The target is the Rap1a immunity protein domain-containing protein from Sphingomonas sanxanigenens.

Target sequence: MLPLGGGVLAQPKPARSFYASTVTASFLAGSCEGTKLDPLEADFCSGYIIGVYDALSLNGLICPSAASTTMQAVAIGRKEILDHPERWDRNPSVLVRDALKRAFPCR

Starting nanobody binder, numbered sequentially along its chain: QVQLQESGGGLVQAGGSLRLSCAVSGITVRAAWMYWYRQAPGKQRELVAIITKLGRLYYADSAKGRFTISRDNTKNTVYLQMDNLKPEDTAVYYCNALARLREYWGQGTQVTVSS

The two are predicted to dock like this:
């Protein structure tokens, strides 16, 4: 979880080690910041956040209530990405996950 | 066809200034997230600055206070003003755009800062 810079990767290069897709936080932020006139970007932004939301909820890692809505989850994820440009070098699903865990805690 | 063409690089003494330009065709810079990256030999490419569609600005810590990203929508061009340059700023500088879920890259311009 705490990656160090290139010096930590002293081992020979193995095959790829993919923990996530190549979608970056700045890519997601770009699709989430936007004009309402670009449905392709808006749909990608919403779909990405909904995917994270569903994966977390169905695995019991967040606990939305009956009053929670998908639009609320999208708004929360969108706000997290756009409000924290210092984190645009990080994995976007981690940022969305952390925001959704704060909003929909289990307990 | 989308093209990003950087210019303005060169050799400059430490403490000096350069202004990089990224001339864009095929997309509108106002409708894109525009980025400057740089890559020094043997190092990973790093983000330097962003100007978003809505005009928000982001700078990496190494660039804050010294570099300014801007755009001229009339000329469809993005700039990177680099002041108080240091030898550590020596790198190839790349212009990058994200529009409509596509990324576009320029060929890069060399910046060399001598002491």
């Amino acid at each position: 979880m705490l990656p160090l810079g290139g010096g930590v990767l002293a081992q020979p290069k193995p095959a790829r080690s993919f923990y996530a897709s190549t979608v970056t936080a700045s890519f997601l932020a770009g699709s989430c910041e936007g004009t309402k006139l670009d449905p392709l970007e808006a749909d990608f932004c919403s779909g990405y956040i909904i995917g994270v939301y569903d994966a977390l909820s169905l695995n019991g890692l967040i606990c939305p209530s009956a009053a929670s809505t998908t639009m609320q989850a999208v708004a929360i994820g969108r706000k997290e990405i756009l409000d924290h440009p210092e984190r645009w070098d990080r994995n976007p699903s981690v940022l969305v996950r952390d925001a959704l865990k704060r909003a929909f805690p289990c307990r | 066809q989308v093209q990003l063409q950087e210019s303005g690089g060169g050799l400059v003494q430490a403490g000096g200034s350069l202004r990089l330009s990224c001339a864009v065709s095929g997309i509108t810079v106002r409708a894109a997230w525009m980025y400057w990256y740089r890559q020094a030999p043997g190092k990973q490419r790093e983000l330097v600055a962003i100007i978003t569609k809505l005009g928000r600005l982001y700078y990496a810590d190494s660039a804050k206070g010294r570099f300014t990203i801007s755009r001229d929508n009339t000329k469809n061009t993005v700039y990177l003003q680099m002041d108080n340059l240091k030898p550590e700023d020596t790198a190839v500088y790349y212009c990058n755009a994200l529009a409509r879920l596509r990324e576009y890259w320029g060929q890069g311009t060399q910046v060399t800062v001598s002491s």

Every structure and binding outcome here is a computed prediction, and nothing has been measured.

## Step 1: CDR2 and CDR3

The binder's Leu54 rests against target Glu33. Its Arg100 forms a salt bridge with target Asp38 and a backbone hydrogen bond to Glu41, while its Leu101 packs against target Phe27, Leu40, Glu41 and Phe44. Do p.Leu54Val, p.Arg100Leu and p.Leu101Ile together raise, lower or preserve binding?

Result: They sharply lower predicted binding, and no reliable pose emerges. Losing the salt bridge may matter, but the replacements cannot be judged separately.

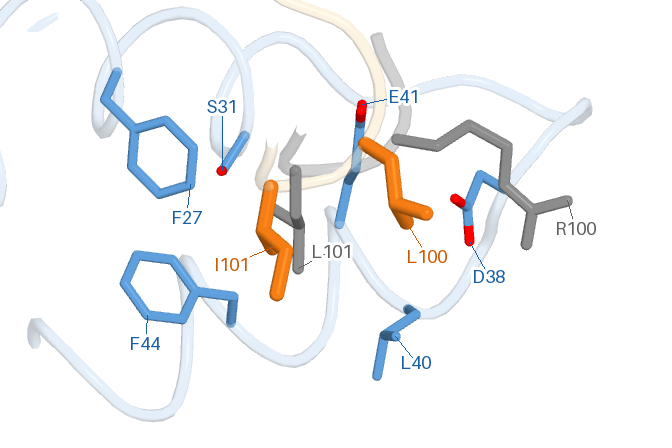
The binder's p.Leu101Ile and p.Arg100Leu near target Phe27, Asp38, Leu40 and Phe44, with old side chains gray, new ones orange and target residues blue. The close-ups each come from a single predicted structure, whose polar contacts are dashed; the text follows the consensus of the predictions, so the two can differ.

## Step 2: Position 54

Back in the starting binder, Leu54 of CDR2 lies against target Glu33. Does p.Leu54Glu do anything to binding?

Result: Yes, it strengthens predicted binding, and this becomes the best design so far. Glu54 still packs against target Glu33, although like charges usually repel. Binder Tyr35 gains a hydrogen bond to target Ser26, Arg100 gains packing against target Leu40, and Leu101 loses touch with target Glu41. The benefit may be indirect, since the local contact does not explain it.

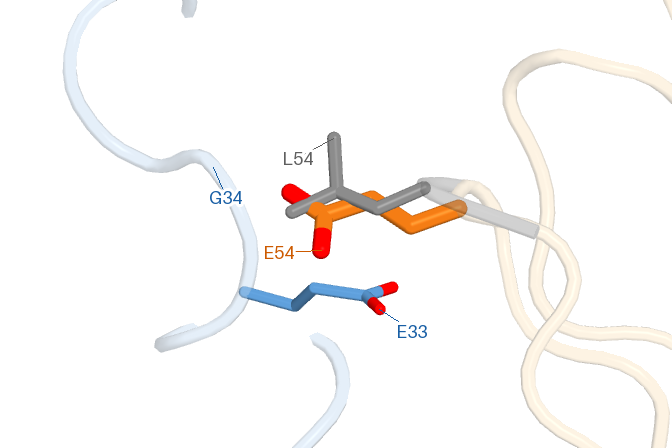
The p.Leu54Glu replacement beside target Glu33 and Gly34.

## Step 3: All three loops

Binder Val29 has no lasting target contact, and Ala99 only grazes target Glu41. Binder Arg56 hydrogen-bonds to the backbone of target Leu82 and packs against Trp88. Do p.Val29Ile, p.Arg56Val and p.Ala99Arg leave affinity intact?

Result: No, predicted affinity drops steeply, with no dependable pose. Arg56 has the most contacts to lose, but any of the three could contribute.

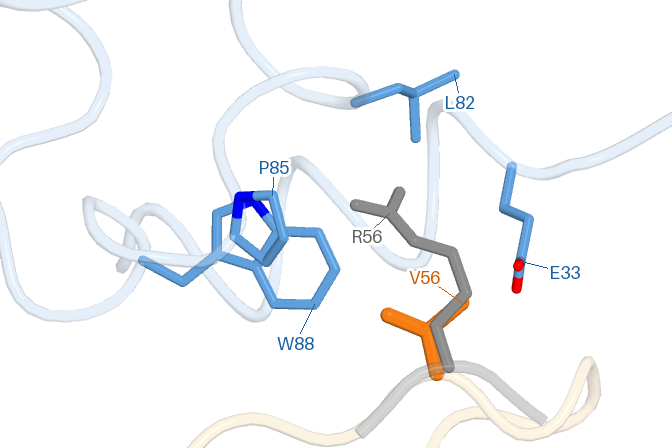
The p.Arg56Val replacement near target Leu82, Pro85 and Trp88.

## Step 4: Position 53

Binder Lys53, in CDR2, hydrogen-bonds to the backbones of target Gly30 and Glu33. It also packs against Glu33, bonds to it through its own backbone and forms a salt bridge with target Glu41. Is p.Lys53Arg bad news for binding?

Result: Yes, predicted binding suffers badly, and the binder has no convincing placement. Arginine keeps the positive charge, so the contacts offer little explanation. Its larger tip may be awkward in this particular design.

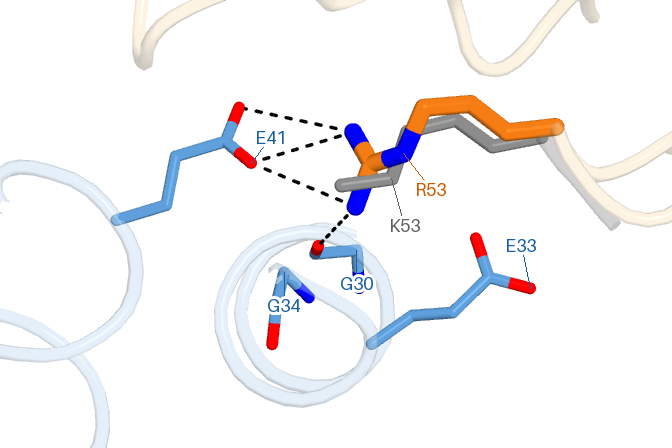
The p.Lys53Arg replacement near target Gly30, Glu33 and Glu41.

## Step 5: Position 56

Binder Arg56 reaches the backbone of target Leu82 and leans on Trp88. What does p.Arg56Val alone do to the interaction?

Result: It greatly loosens the predicted interaction, leaving the pose uncertain. Valine's short side chain cannot hydrogen-bond, and this version of the binder may depend on that link to Leu82.

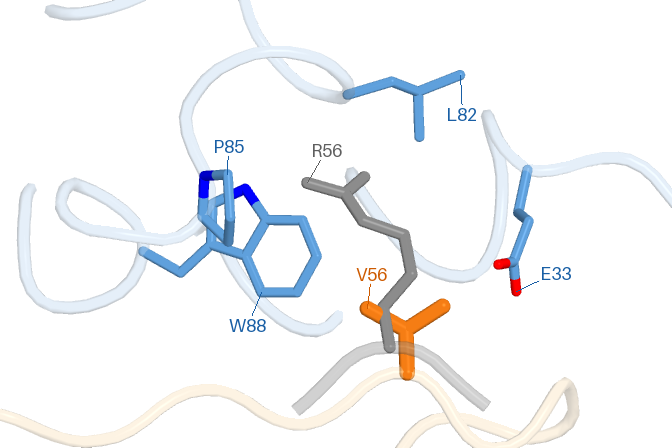
The p.Arg56Val replacement beside target Leu82 and Trp88.

## Step 6: Three positive charges

Binder Lys53 engages target Gly30, Glu33 and Glu41, Arg56 engages target Leu82 and Trp88, and Arg100 engages target Asp38, Leu40 and Glu41. How does a variant with p.Lys53His, p.Arg56Val and p.Arg100Glu compare with the best design so far?

Result: It is predicted to bind far more weakly, without a credible pose. Glu100 could repel target Asp38, although p.Arg56Val was already damaging alone.

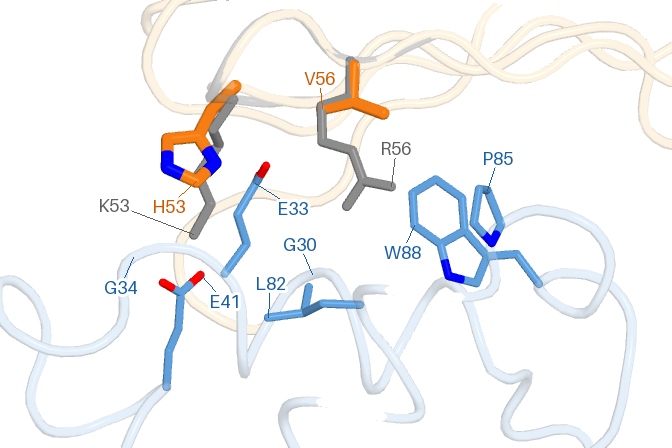
The p.Lys53His and p.Arg56Val replacements, overlaid on the earlier pose, near target Glu33, Glu41 and Trp88.

## Step 7: Position 101

Binder Leu101, in CDR3, sits against target Phe27, Leu40 and Phe44. Does p.Leu101Asn raise, lower or preserve binding?

Result: It lowers predicted binding severely, and no clear pose is found. Asparagine is near leucine in size, but its polar amide probably suits this hydrophobic patch poorly, with few partners to replace the water it sheds.

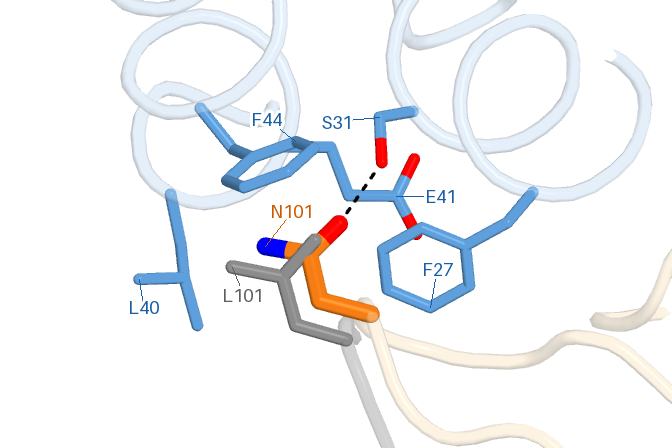
The p.Leu101Asn replacement near target Phe27, Leu40 and Phe44.

## Step 8: Position 58

Binder Tyr58, in CDR2, lies across target Pro85, Glu86 and Trp88. Does p.Tyr58Val make any difference to binding?

Result: Yes, it greatly weakens predicted binding, and the docking becomes unreliable. Valine is probably too short to cover the stretch of target loop that the aromatic ring spans.

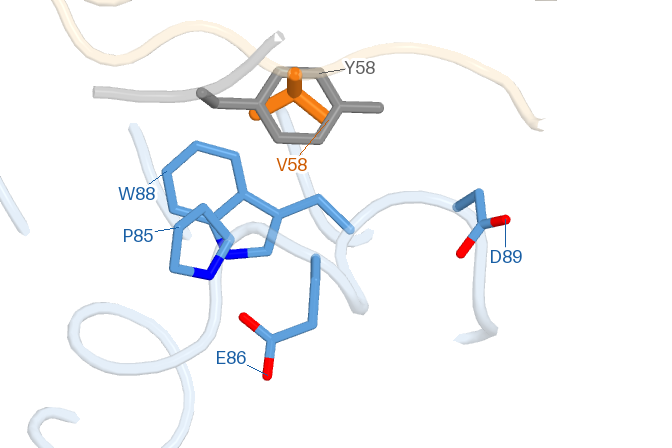
The p.Tyr58Val replacement near target Pro85, Glu86 and Trp88.

## Step 9: Along CDR2

Binder Lys53 contacts target Gly30, Glu33 and Glu41, Glu54 rests on target Glu33, and Arg56 contacts target Leu82 and Trp88. Does affinity survive p.Lys53Arg, p.Glu54Ala and p.Arg56Val?

Result: No, predicted affinity falls steeply, with no trustworthy pose. Two of these replacements were each harmful in this design, so we learn little about Ala54.

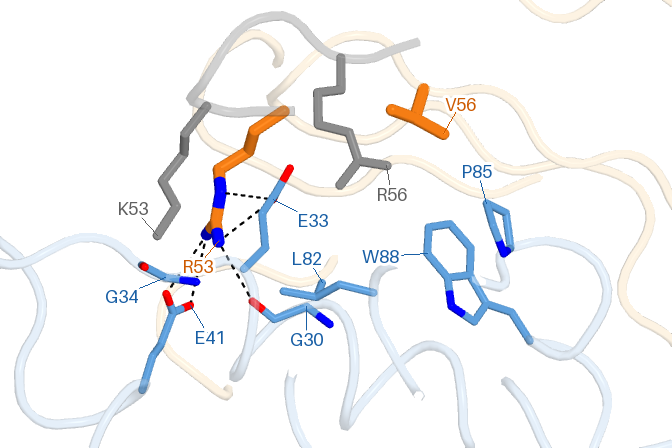
The p.Lys53Arg and p.Arg56Val replacements near target Glu33, Glu41 and Trp88.

## Step 10: Position 35

Binder Tyr35 packs against target Ser26 and hydrogen-bonds to it. Is p.Tyr35Gly bad news for binding?

Result: Yes, predicted binding suffers heavily, and the binder finds no definite placement. Glycine removes both ring and hydroxyl, probably leaving a gap, and may also make the binder's backbone more flexible.

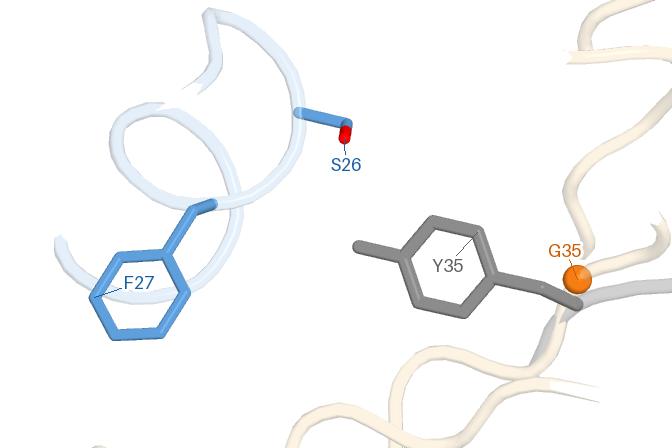
The p.Tyr35Gly replacement near target Ser26 and Phe27.

## Step 11: Positions 52, 57 and 103

Binder Thr52 hydrogen-bonds to target Glu33 and packs against Trp88. Binder Leu57 has no persistent contact, and Glu103 just brushes target Phe27. What do p.Thr52Ser, p.Leu57Thr and p.Glu103His do to the interaction?

Result: They greatly tighten the predicted interaction, giving a new best design so far. Ser52 keeps both of threonine's contacts, Thr57 grazes target Pro85 and Trp88, and His103 packs against target Phe27. Binder Tyr58 trades target Pro85 and Trp88 for packing and a hydrogen bond with Asp89, while Lys53 loses its bond to target Gly30. A histidine ring plausibly suits Phe27 better than a carboxylate does, but no replacement can take sole credit.

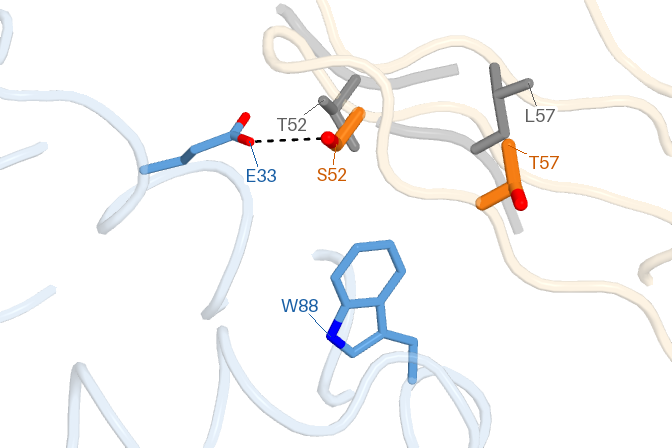
The p.Thr52Ser and p.Leu57Thr replacements near target Glu33 and Trp88.

## Step 12: Three hydroxyl groups

Binder Tyr35 bonds to target Ser26, Ser52 contacts target Glu33 and Trp88, and Tyr58 contacts target Glu86 and Asp89. How does a variant with p.Tyr35Arg, p.Ser52Leu and p.Tyr58Trp compare with the best design so far?

Result: It is predicted to bind much more weakly, and its pose is doubtful. Each replacement removes a hydrogen-bonding hydroxyl and changes the shape, so the damage may be shared.

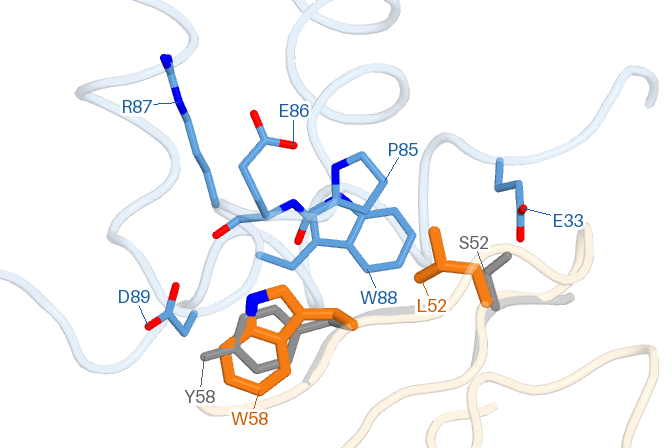
The p.Tyr58Trp and p.Ser52Leu replacements, overlaid on the earlier pose, near target Glu33, Trp88 and Asp89.

## Step 13: Position 53 again

Binder Lys53 now packs against and hydrogen-bonds to target Glu33. Does p.Lys53Arg raise, lower or preserve binding here?

Result: It roughly preserves predicted binding and is not carried forward. Arg53 keeps those contacts, adding a bond to the backbone of target Gly30 and a salt bridge with Glu33, without a clear gain. The contrast with step 4 suggests that the replacements from step 11 make the binder more tolerant.

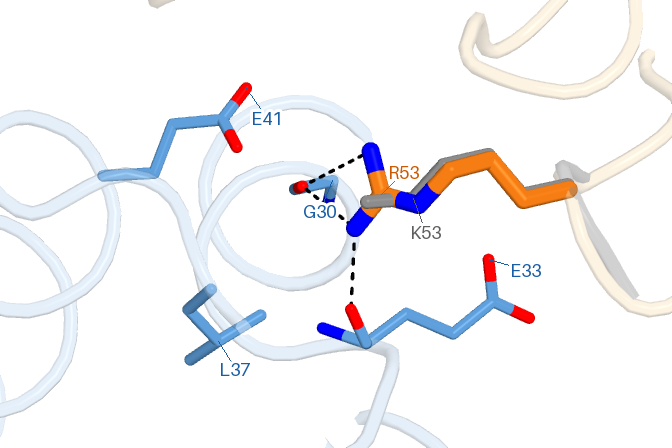
The p.Lys53Arg replacement near target Gly30, Glu33 and Glu41.

## Step 14: Three aromatic rings

Binder Trp33 covers target Ser26, Ala29, Gly30, Glu33 and Trp88, and hydrogen-bonds to Glu33. Binder Tyr35 meets target Ser26, and Tyr58 meets target Glu86 and Asp89. Do p.Trp33Val, p.Tyr35Leu and p.Tyr58Lys do anything to binding?

Result: Yes, they drastically weaken predicted binding, leaving no reliable pose. Losing so much flat packing surface is a likely cause, though the individual costs are unknown.

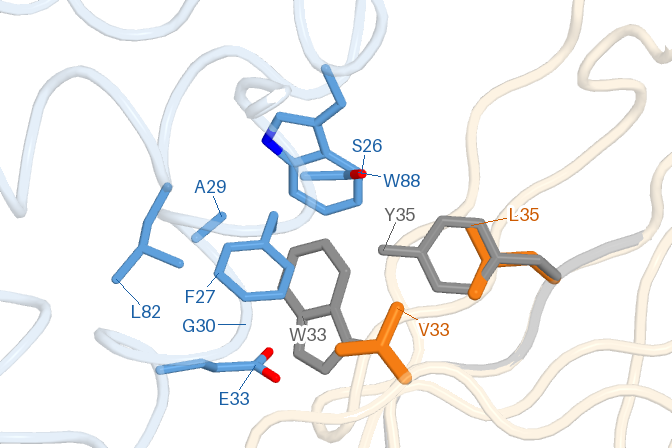
The p.Trp33Val and p.Tyr35Leu replacements, overlaid on the earlier pose, near target Ser26, Glu33 and Trp88.

## Step 15: Position 54 again

Binder Glu54 packs against the like-charged target Glu33 and bonds to it through its backbone. Does p.Glu54Leu leave affinity intact?

Result: No, predicted affinity drops. Leu54 keeps the packing and backbone bond, binder Lys53 regains its bond to target Gly30, and Arg100 loses packing against target Asp38. Glutamate has now outperformed leucine in two settings. It may suit a partly water-exposed position better, but the contacts do not settle this.

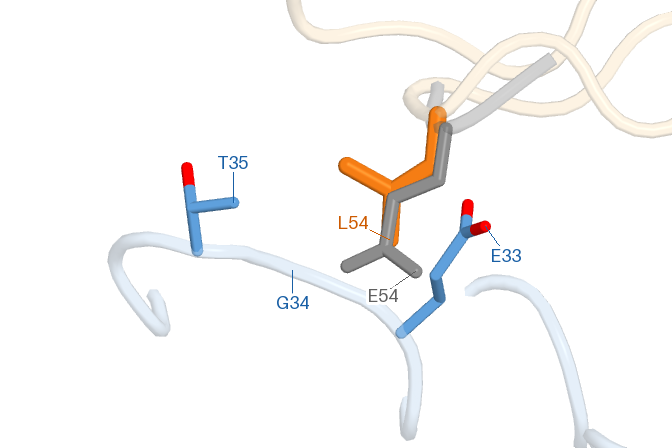
The p.Glu54Leu replacement near target Glu33, Gly34 and Thr35.

## Step 16: Positions 53, 56 and 99

Binder Lys53 holds target Glu33, Arg56 contacts target Leu82 and Trp88, and Ala99 lightly touches target Glu41. Are p.Lys53Arg, p.Arg56Val and p.Ala99Phe bad news for binding?

Result: No, predicted binding rises, and all three enter the best design so far. Arg53 bonds to the backbones of target Gly30 and Glu33 and forms salt bridges with Glu33 and Glu41. Val56 gives up the Leu82 bond but packs against target Pro85 and Trp88, a reasonable setting for a hydrophobic side chain. Phe99 has no lasting target contact. Arg53 alone was neutral in step 13, so the gain probably involves one or both of the others. Despite step 5, valine at position 56 is acceptable in this company.

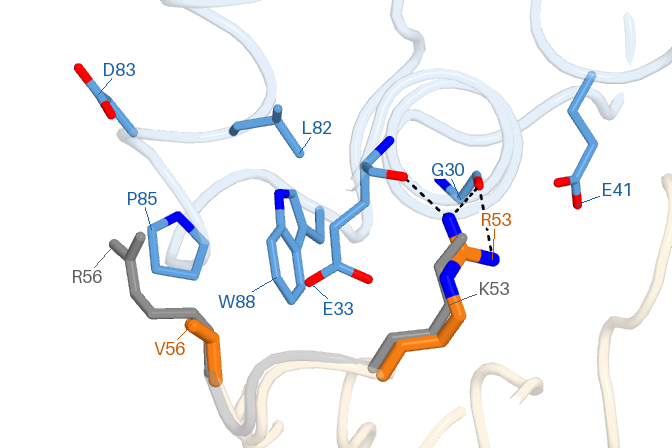
The p.Lys53Arg and p.Arg56Val replacements near target Glu33, Glu41, Pro85 and Trp88.

## Step 17: Around target Glu33

Binder Trp33 and Ser52 both hydrogen-bond to target Glu33 and pack against Trp88, while Arg53 pairs with target Glu33 and Glu41. What do p.Trp33Phe, p.Ser52Gly and p.Arg53Glu do to the interaction?

Result: They greatly loosen the predicted interaction, and no convincing pose remains. Together they remove hydrogen-bond donors and put a negative charge near two target glutamates, which probably undermines this polar network.

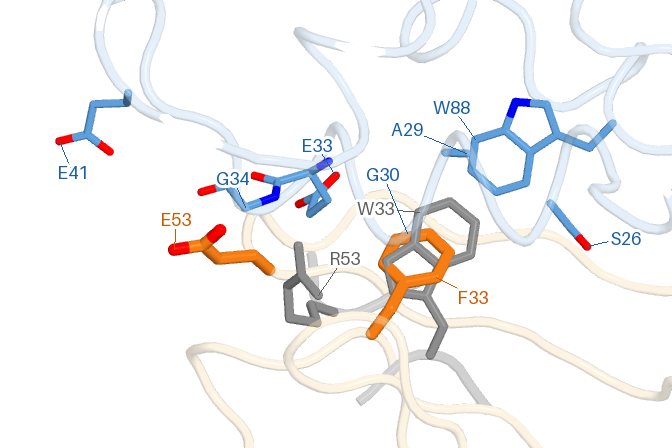
The p.Trp33Phe and p.Arg53Glu replacements near target Gly30, Glu33, Glu41 and Trp88.

## Step 18: Position 98

Binder Leu98, in CDR3, rests on target Phe27. How does the p.Leu98Gly variant compare with the best design so far?

Result: It is predicted to bind more weakly. Gly98 makes no sustained target contact, so the likely cost is lost hydrophobic packing on Phe27, perhaps with added loop flexibility.

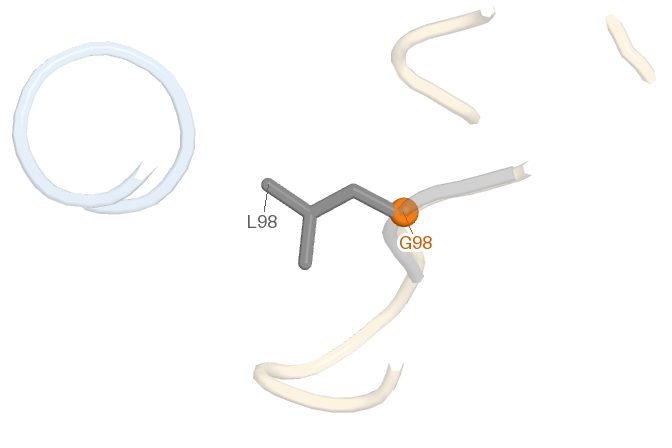
The p.Leu98Gly replacement, with the old binder overlaid on the new pose and no target residue near enough to draw.

## Step 19: Positions 54, 98 and 100

Binder Glu54 touches target Glu33, Leu98 touches target Phe27, and Arg100 bonds to target Asp38 and Glu41. Do p.Glu54His, p.Leu98Phe and p.Arg100Tyr raise, lower or preserve binding?

Result: They sharply lower predicted binding, with no dependable pose. Tyrosine cannot form the salt bridge with Asp38, and the new rings may fit poorly, but neither explanation is tested alone.

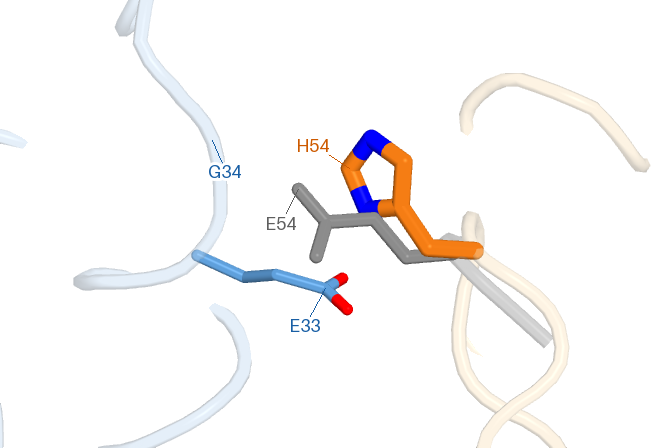
The p.Glu54His replacement, overlaid on the earlier pose, near target Glu33 and Gly34.

## What does this target want?

The best design overall comes from step 16, with a confidently modelled interface and far better predicted binding than the start. It carries p.Thr52Ser, p.Lys53Arg, p.Leu54Glu, p.Arg56Val, p.Leu57Thr, p.Ala99Phe and p.Glu103His.

Final binder sequence: QVQLQESGGGLVQAGGSLRLSCAVSGITVRAAWMYWYRQAPGKQRELVAIISREGVTYYADSAKGRFTISRDNTKNTVYLQMDNLKPEDTAVYYCNALFRLRHYWGQGTQVTVSS

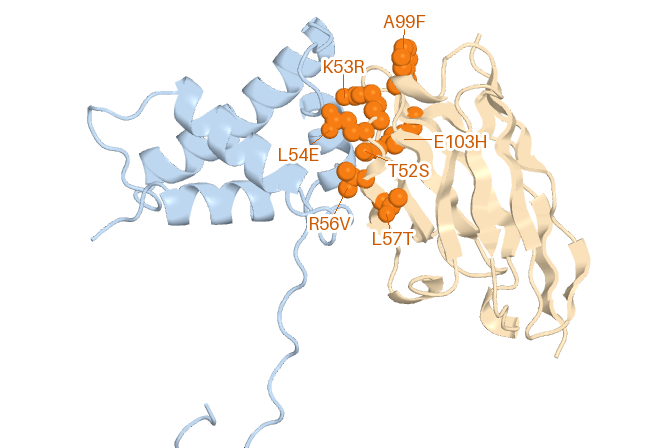
The final complex, with the target pale blue, the binder pale orange and side chains that differ from the start as orange spheres.

The predictions favor hydrophobic cover for target Phe27, Leu40 and Phe44. Binder Leu101 touches all three, while Leu98 and His103 add packing on Phe27. They also favor broad aromatic side chains that can hydrogen-bond: binder Trp33 across target Ser26, Ala29, Gly30, Glu33 and Trp88, Tyr35 at target Ser26, and Tyr58 along target Glu86, Trp88 and Asp89. Binder Ile50 and Val56 add packing on target Trp88.

For the target's acidic residues, the favored designs offer a small hydroxyl at binder position 52 for Glu33, a positive side chain at 53 near Glu33 and Glu41, and arginine at 100 for Asp38, though Arg100 was only replaced alongside other residues. Glutamate is preferred to leucine at binder position 54 despite the neighboring negative charge.

The predictions argue against shrinking binder Tyr35, Tyr58 or Leu98, making Leu101 polar, or using combinations that strip the donors and positive charges facing the acidic residues. Arg53 and Val56 are favored only in context: each is harmful alone in an earlier design, yet both belong to the best one.